A tryptophan on one of the target's helices is the most distinctive residue of this site, flanked by polar and charged side chains and lying near the N-terminal loop. The target is a terminase, or possibly one domain of it, from a viral metagenome, and the binder was an 82-residue helical minibinder. All structures and binding outcomes here were computed, not measured.

Target sequence: MTYTKTFNPEKFAPIASVLEQLQALVPGEKLTISLKTKAEQTNLRWLVYDWLHHMGLKEVFRLRVEDLGLEIKRRIEPEFEINISSPIGKAHLDKLLKETITSSEPIEFLRSKKEAGKINAEEFGWLLGKYDKIMA

Starting binder sequence: SEEERVRSLTETIDRIQASGASLASLVREFYAALRAAPGGAEPAATVLEWFGEEDFREYEGDAEAFSVLLNNSREHFLEFLQ

Backbone model:
Amino acid sequence: MTYTKTFNPEKFAPIASVLEQLQALVPGEKLTISLKTKAEQTNLRWLVYDWLHHMGLKEVFRLRVEDLGLEIKRRIEPEFEINISSPIGKAHLDKLLKETITSSEPIEFLRSKKEAGKINAEEFGWLLGKYDKIMA
Amino acid sequence: SEEERVRSLTETIDRIQASGASLASLVREFYAALRAAPGGAEPAATVLEWFGEEDFREYEGDAEAFSVLLNNSREHFLEFLQ
């Protein structure tokens, strides 16, 4: 027998601002919340966990206790096995991805690398797909 | 039955509150008992994923914070009964 938890969105109304802020985080960013008592910390922590569980987002965020407050980090997606032919290798793909994210013209950066023969077509597609997923 | 599950949860909470053991130990005993009961495994496992042994030790000696945890836990299990 499968049990389903009832979702009561009104329960989360008091923390709507926190939920809006955590949803706006980019991967690797943190939200830090200061509270005045351990009881307030416990209640906020419970509500955030409960919301993440209901929304299916528990793998996207990490909560940490900081004195009487909370730190909420949006996880960087774990590396996945490369299913492409990559002569430069995964470590260099990851380095290029970081450079792409910080580039003023990310698509042109990647295109120029492909045209220069620094990456092959499969590597280009992998990098562009990861970039698009991160920036979505 | 739903009435039997509600009664069982209430009796467990009352027993924990009356026992005089440390609050952290009572929370661990409560979730262990609920995990073993019919229909309690999923809600218990969910909360034990959120709060671990170190958290329970930290709540020891802070009755207000511990009360918040217990009240939220009770509501959590009742929401599965709906």

In the starting model, binder helices 3 and 5 and the loop residue F51 surrounded that tryptophan, target W46. Each variant was built on the running best, initially this design, and mutations always refer to the binder.

## Variant 1

Against the target, the W50→F, Y59→N, F80→A variant was predicted to perform far worse than the starting design. It had no reliable pose. Binder W50 had lain against target W46, Y49, D50 and H53, binder Y59 against target K38 and T42, and binder F80 against target Y3 and K5. Shrinking three aromatics together probably removed too much contact surface.

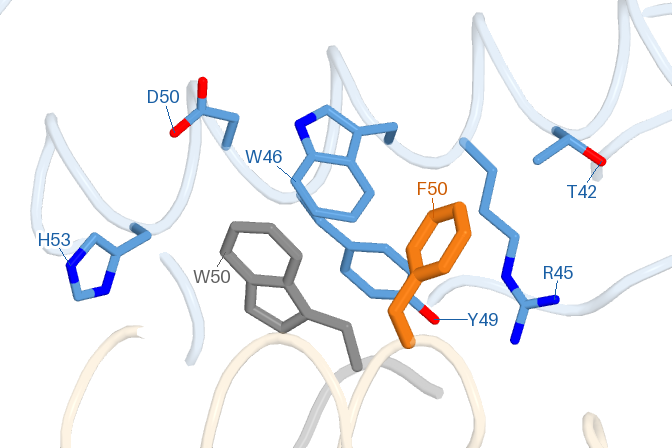
W50→F overlaid on the earlier pose near target W46, Y49, D50 and H53, with the old side chain gray, the new one orange and target residues blue. Here and below, any dashes link polar atoms that lie close in one sampled model; a bond that most other predictions lack is treated as absent in the text.

## Variant 2

With E42→S, W50→Y and A65→Q, predicted binding improved greatly, and all three were carried forward. On helix 3, Y50 gave up contact with target H53 but kept the other packing, and hydrogen-bonded to target D50, a natural partner for a tyrosine hydroxyl. On helix 5, Q65 added a hydrogen bond to target T42, although binder Y59 lost its own. Loop position 42 still only grazed the target. The new bonds plausibly helped, but no mutation was isolated.

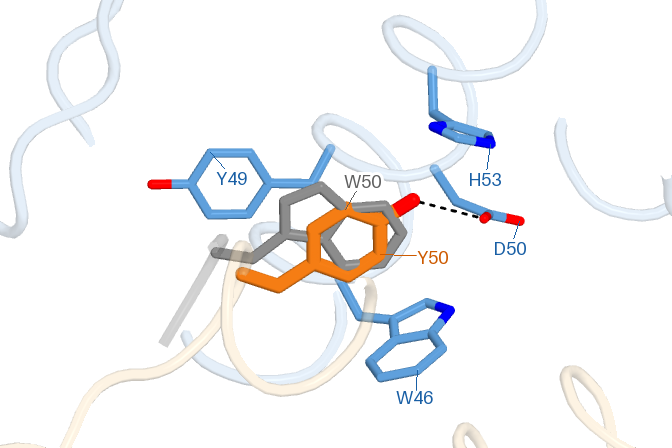
W50→Y with target W46, Y49, D50 and H53.

## Variant 3

What D55→E with S67→E did to predicted binding was reduce it sharply. D55, on helix 4, had formed a salt bridge with target R45. The longer glutamate did not in this model, and binder F51 also came off that arginine. Position 67 made no steady contact either way, so weaker engagement of R45 was the likelier cause.

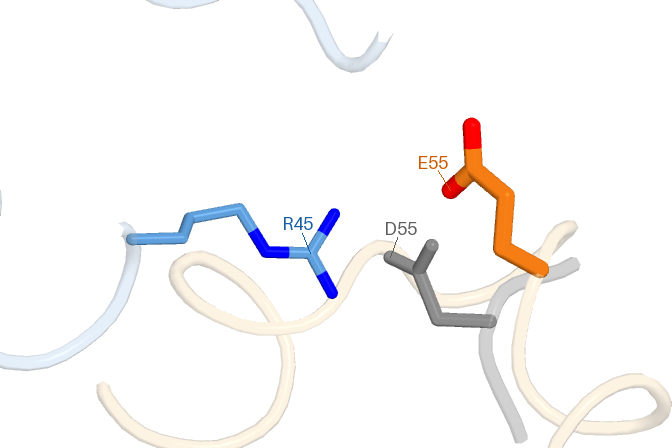
D55→E with target R45.

## Variant 4

The Q65→E, E79→D variant was predicted to perform worse than the running best. E65 preserved the glutamine's contacts. E79, late in helix 5, had formed salt bridges with target K5 and K11 and backbone hydrogen bonds with target T6, whereas D79 merely brushed T6. Aspartate had the same charge but apparently lacked the reach.

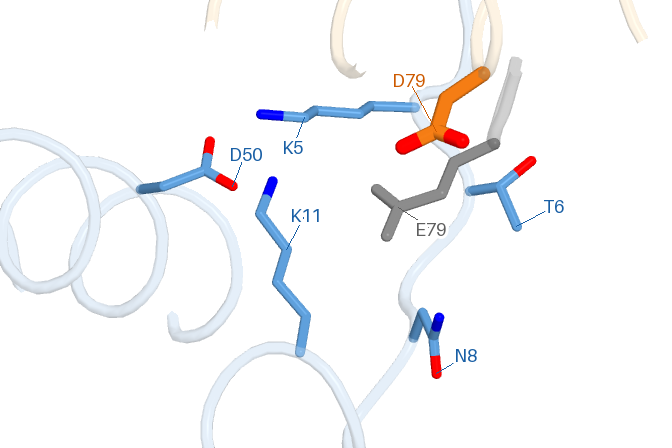
E79→D with target K5, T6, K11 and D50.

## Variant 5

With A41→S and S42→E, predicted binding deteriorated steeply. No dependable pose emerged. Both loop positions had only skimmed target Y3, and the starting design had docked with glutamate at 42, so the contacts did not explain the result.

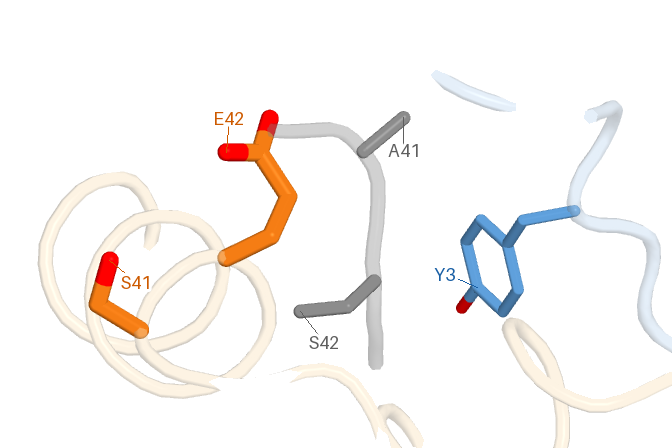
A41→S and S42→E overlaid on the earlier pose beside target Y3.

## Variant 6

The predicted effect of F51→N, Y59→V and S73→Y was a large drop in binding. The binder could not be placed with confidence. F51 had covered target T42, R45 and W46, while positions 59 and 73 had made only marginal contact. A small polar asparagine probably could not replace that ring, though tyrosine may also have crowded position 73.

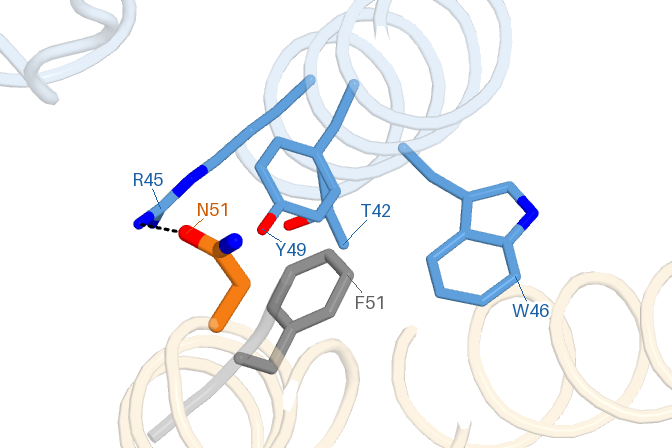
F51→N with target T42, R45, W46 and Y49.

## Variant 7

Against the target, the A41→Y, N72→I variant was predicted to fare far worse than the running best. Y41 gained packing on target Y3 and H53 and a hydrogen bond to the histidine. On helix 5, isoleucine stayed against target W46 but could not make the asparagine's hydrogen bond to target N43, and binder E79 lost part of its hold. Those losses seemed to outweigh the gains.

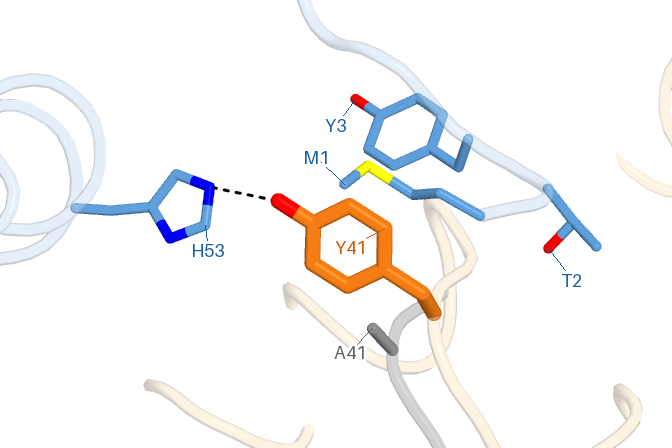
A41→Y with target T2, Y3 and H53.

## Variant 8

With E11→A and S73→V, predicted binding improved, and both joined the running best. On helix 5, S73 had scarcely reached target W46. Valine packed against it, offering a nonpolar surface suited to the indole ring, while binder L69 lost its contact there. Position 11, on helix 1, made no steady target contact, so V73 was the likelier contributor, though it was not tested alone.

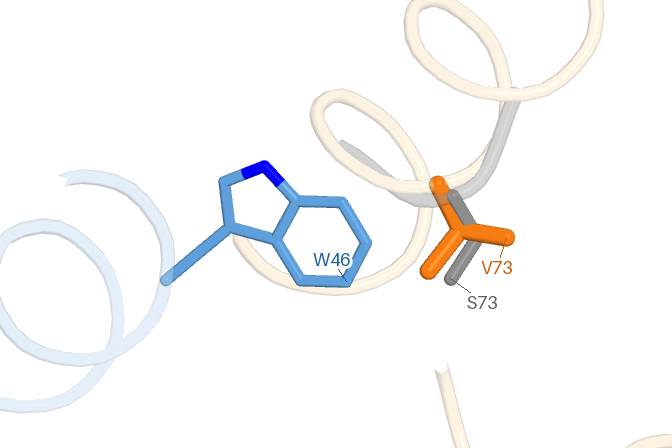
S73→V with target W46.

## Variant 9

What S42→E with Y50→R did to predicted binding was cut it substantially. R50 kept the tyrosine's packing partners and formed a salt bridge with target D50, and E42 hardly met the target. However, the pose shifted, and binder A41, P43 and T46 lost their contacts with target T2 and Y3. The new charge pair apparently did not compensate.

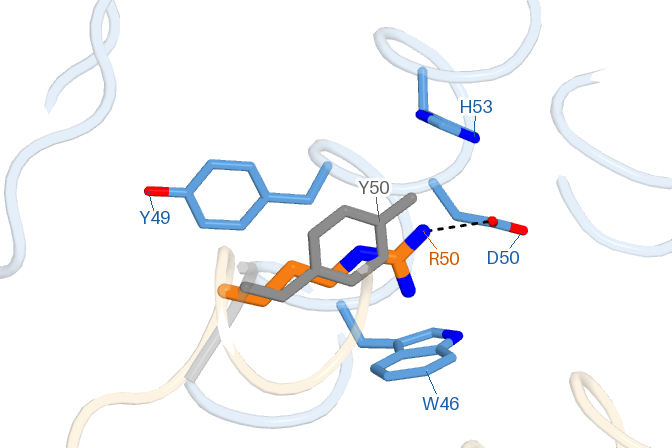
Y50→R with target W46, Y49, D50 and H53.

## Variant 10

The V47→L, E58→D variant was predicted to perform far worse than the running best. On helix 3, L47 still met target W46. On helix 4, D58 touched target K38 without the former salt bridge. The binder shifted, making new contacts through Y59 but losing some with target T2 and Y3. Either the bulkier leucine or the shorter acid could have been responsible.

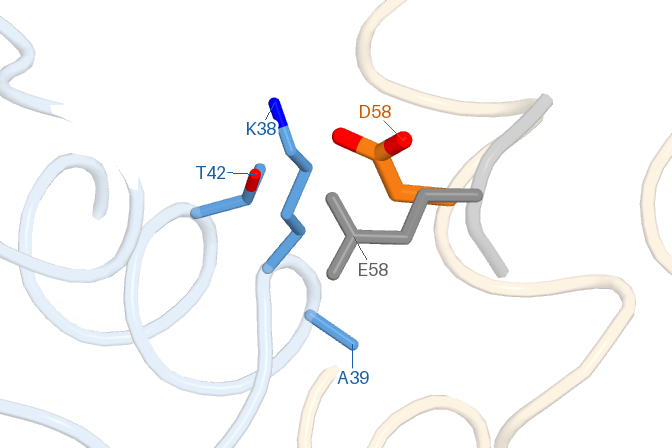
E58→D with target K38, A39 and T42, the old binder overlaid on the new pose.

## Variant 11

With H76→L and F80→N, both on helix 5, predicted binding fell steeply. H76 had touched target Y3, K5 and W46 and hydrogen-bonded to the lysine, whereas leucine kept only the tryptophan contact. N80 still met target Y3, but binder E79 lost its bonds to target T6. The polar histidine ring had probably helped hold the target's N-terminal loop.

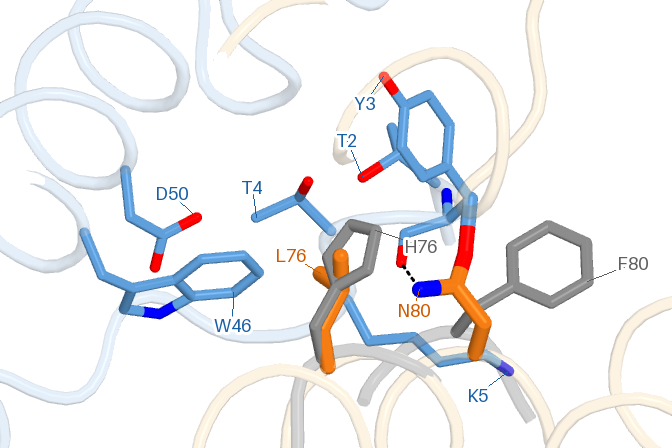
H76→L and F80→N with target Y3, K5 and W46, the old binder overlaid on the new pose.

## Variant 12

The predicted effect of D55→L, Q65→T and H76→Y was much weaker binding. Uncharged L55 lost the salt bridge to target R45. T65 traded a hydrogen bond with target T42 for one with the target A39 backbone. Y76 packed on target K5 and W46 without the histidine's hydrogen bond, and binder Y50 lost its bond to target D50. The drop may have reflected these polar losses together.

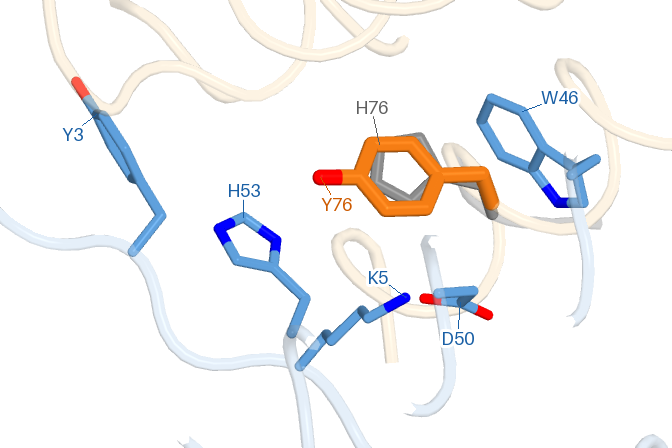
H76→Y with target Y3, K5, W46, D50 and H53.

## Variant 13

Against the target, the Y50→I, D55→L, V73→D variant was predicted to do far worse than the running best. No credible pose was found. It removed the ring and hydroxyl facing target Y49 and D50, removed the acid paired with target R45, and put a charge where valine had met target W46. Any of these could have been costly.

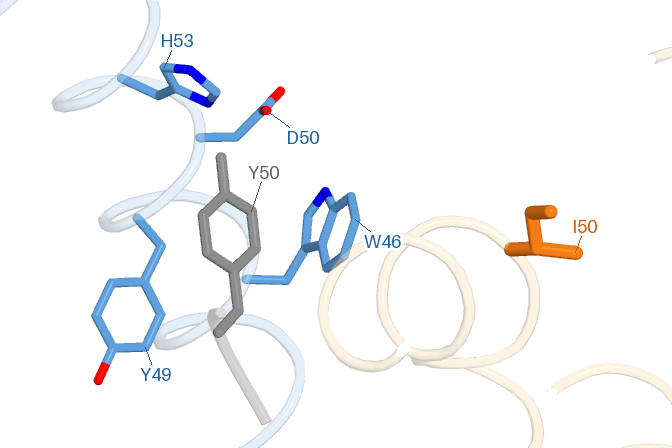
Y50→I overlaid on the earlier pose near target W46, Y49, D50 and H53.

## Variant 14

With F51→V and F80→W, predicted binding declined. V51 made a backbone hydrogen bond with target R45 but lost the phenylalanine's packing on target T42, R45 and W46. W80 kept target Y3 and added target K5. The extra contact at the edge apparently did not make up for a smaller side chain at the centre.

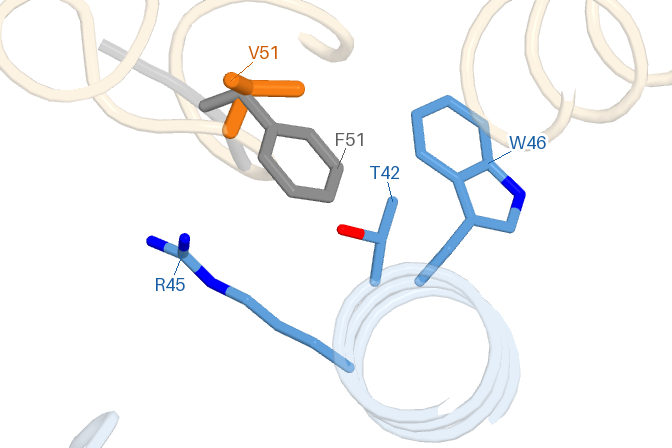
F51→V with target T42, R45 and W46.

## Variant 15

What T46→A, V68→A and N72→D did to predicted binding was reduce it greatly. The pose became uncertain. Binder T46 had hydrogen-bonded to target Y3, and binder V68 had packed on target T42 and N43. Alanines offered no hydroxyl and less surface, while D72 replaced the amide bonded to target N43 with a charge. Their separate costs were unresolved.

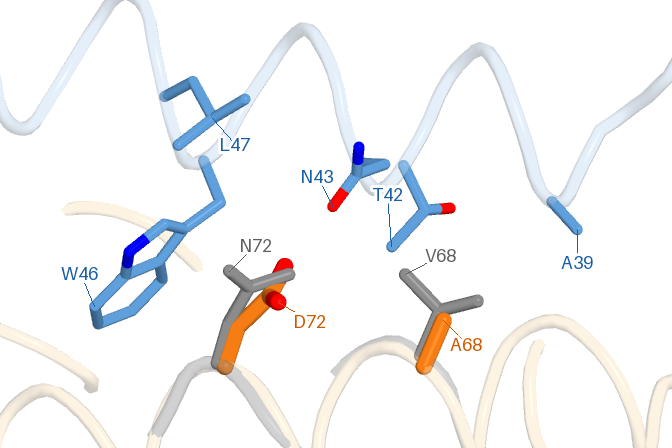
N72→D and V68→A overlaid on the earlier pose near target T42, N43 and W46.

## Variant 16

The V68→L, N72→A, E79→L variant was predicted to perform far worse than the running best. It too lacked a trustworthy pose. Besides enlarging position 68, it removed the side chains that had bonded to target N43, K5 and K11. An entirely nonpolar set probably suited these polar partners poorly.

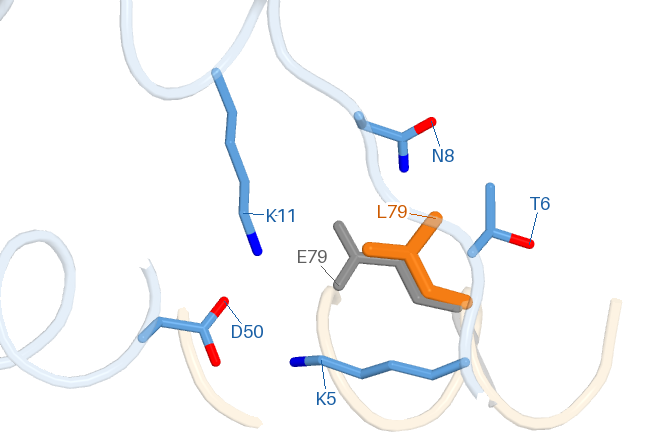
E79→L overlaid on the earlier pose near target K5, T6 and K11.

## Variant 17

With A41→F, D55→E and N72→I, predicted binding deteriorated sharply. F41 lost the alanine's contact with target T2. E55 kept the salt bridge to target R45 this time, so glutamate could reach it. I72 packed on target T42 and W46 but again lacked the hydrogen bond to target N43, a possible shared cause with variant 7. Binder E58 and V73 also lost their partners.

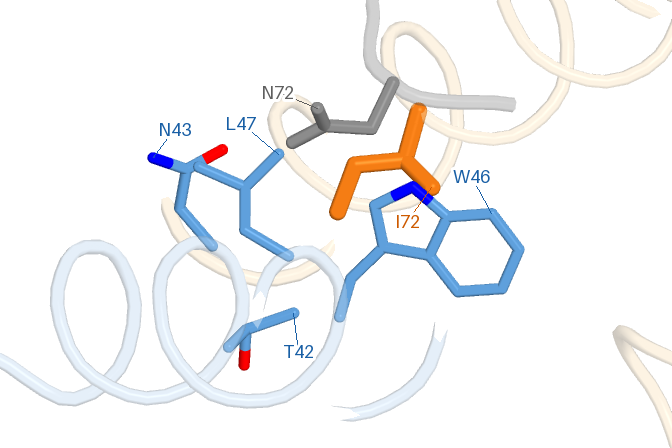
N72→I with target T42, N43, W46 and L47.

## Variant 18

The predicted effect of V47→M with F51→Y was a large loss of binding. The model settled on no convincing pose. Both original residues had packed on target W46, so a longer side chain and an added hydroxyl may have overfilled the space around it.

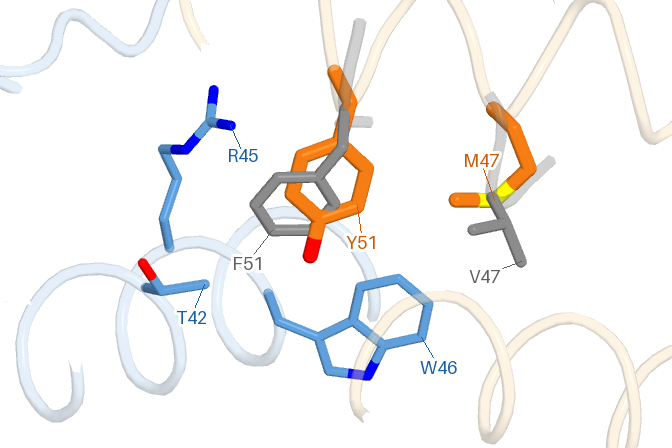
F51→Y and V47→M with target T42, R45 and W46.

## The final design

Variant 8 was the best overall, carrying E11→A, E42→S, W50→Y, A65→Q and S73→V. It had a confidently modelled interface and was predicted to bind far better than the starting design.

Final binder sequence: SEEERVRSLTATIDRIQASGASLASLVREFYAALRAAPGGASPAATVLEYFGEEDFREYEGDAEQFSVLLNNVREHFLEFLQ

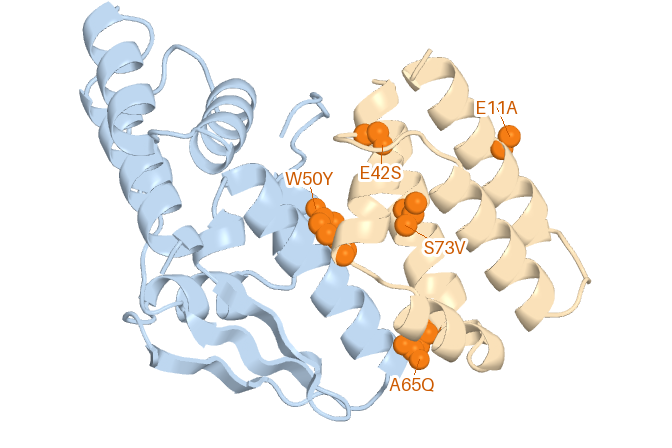
The final complex, with the target pale blue, the binder pale orange and side chains that differ from the start as orange spheres.

## What the target wants

The predictions favored a snug, mostly nonpolar surround for target W46, built from binder V47, Y50, F51 and V73, with V68 nearby on target T42 and N43. Around it they favored hydrogen-bonding side chains: binder Y50 to target D50, Q65 to target T42, N72 to target N43, H76 to target K5 and T46 to target Y3. Binder acids met the target's positive charges, with D55 at R45, E58 at K38, E49 at K58 and E79 at K5 and K11.

Because mutations always came in groups, these preferences remain inferences. The predictions argued against shrinking F51, enlarging A41 or V47, changing the length of the acids at 55, 58 and 79, and replacing N72 or H76 with nonpolar residues. New contacts generally did not pay when existing ones, particularly with the target's N-terminal loop, were lost in exchange.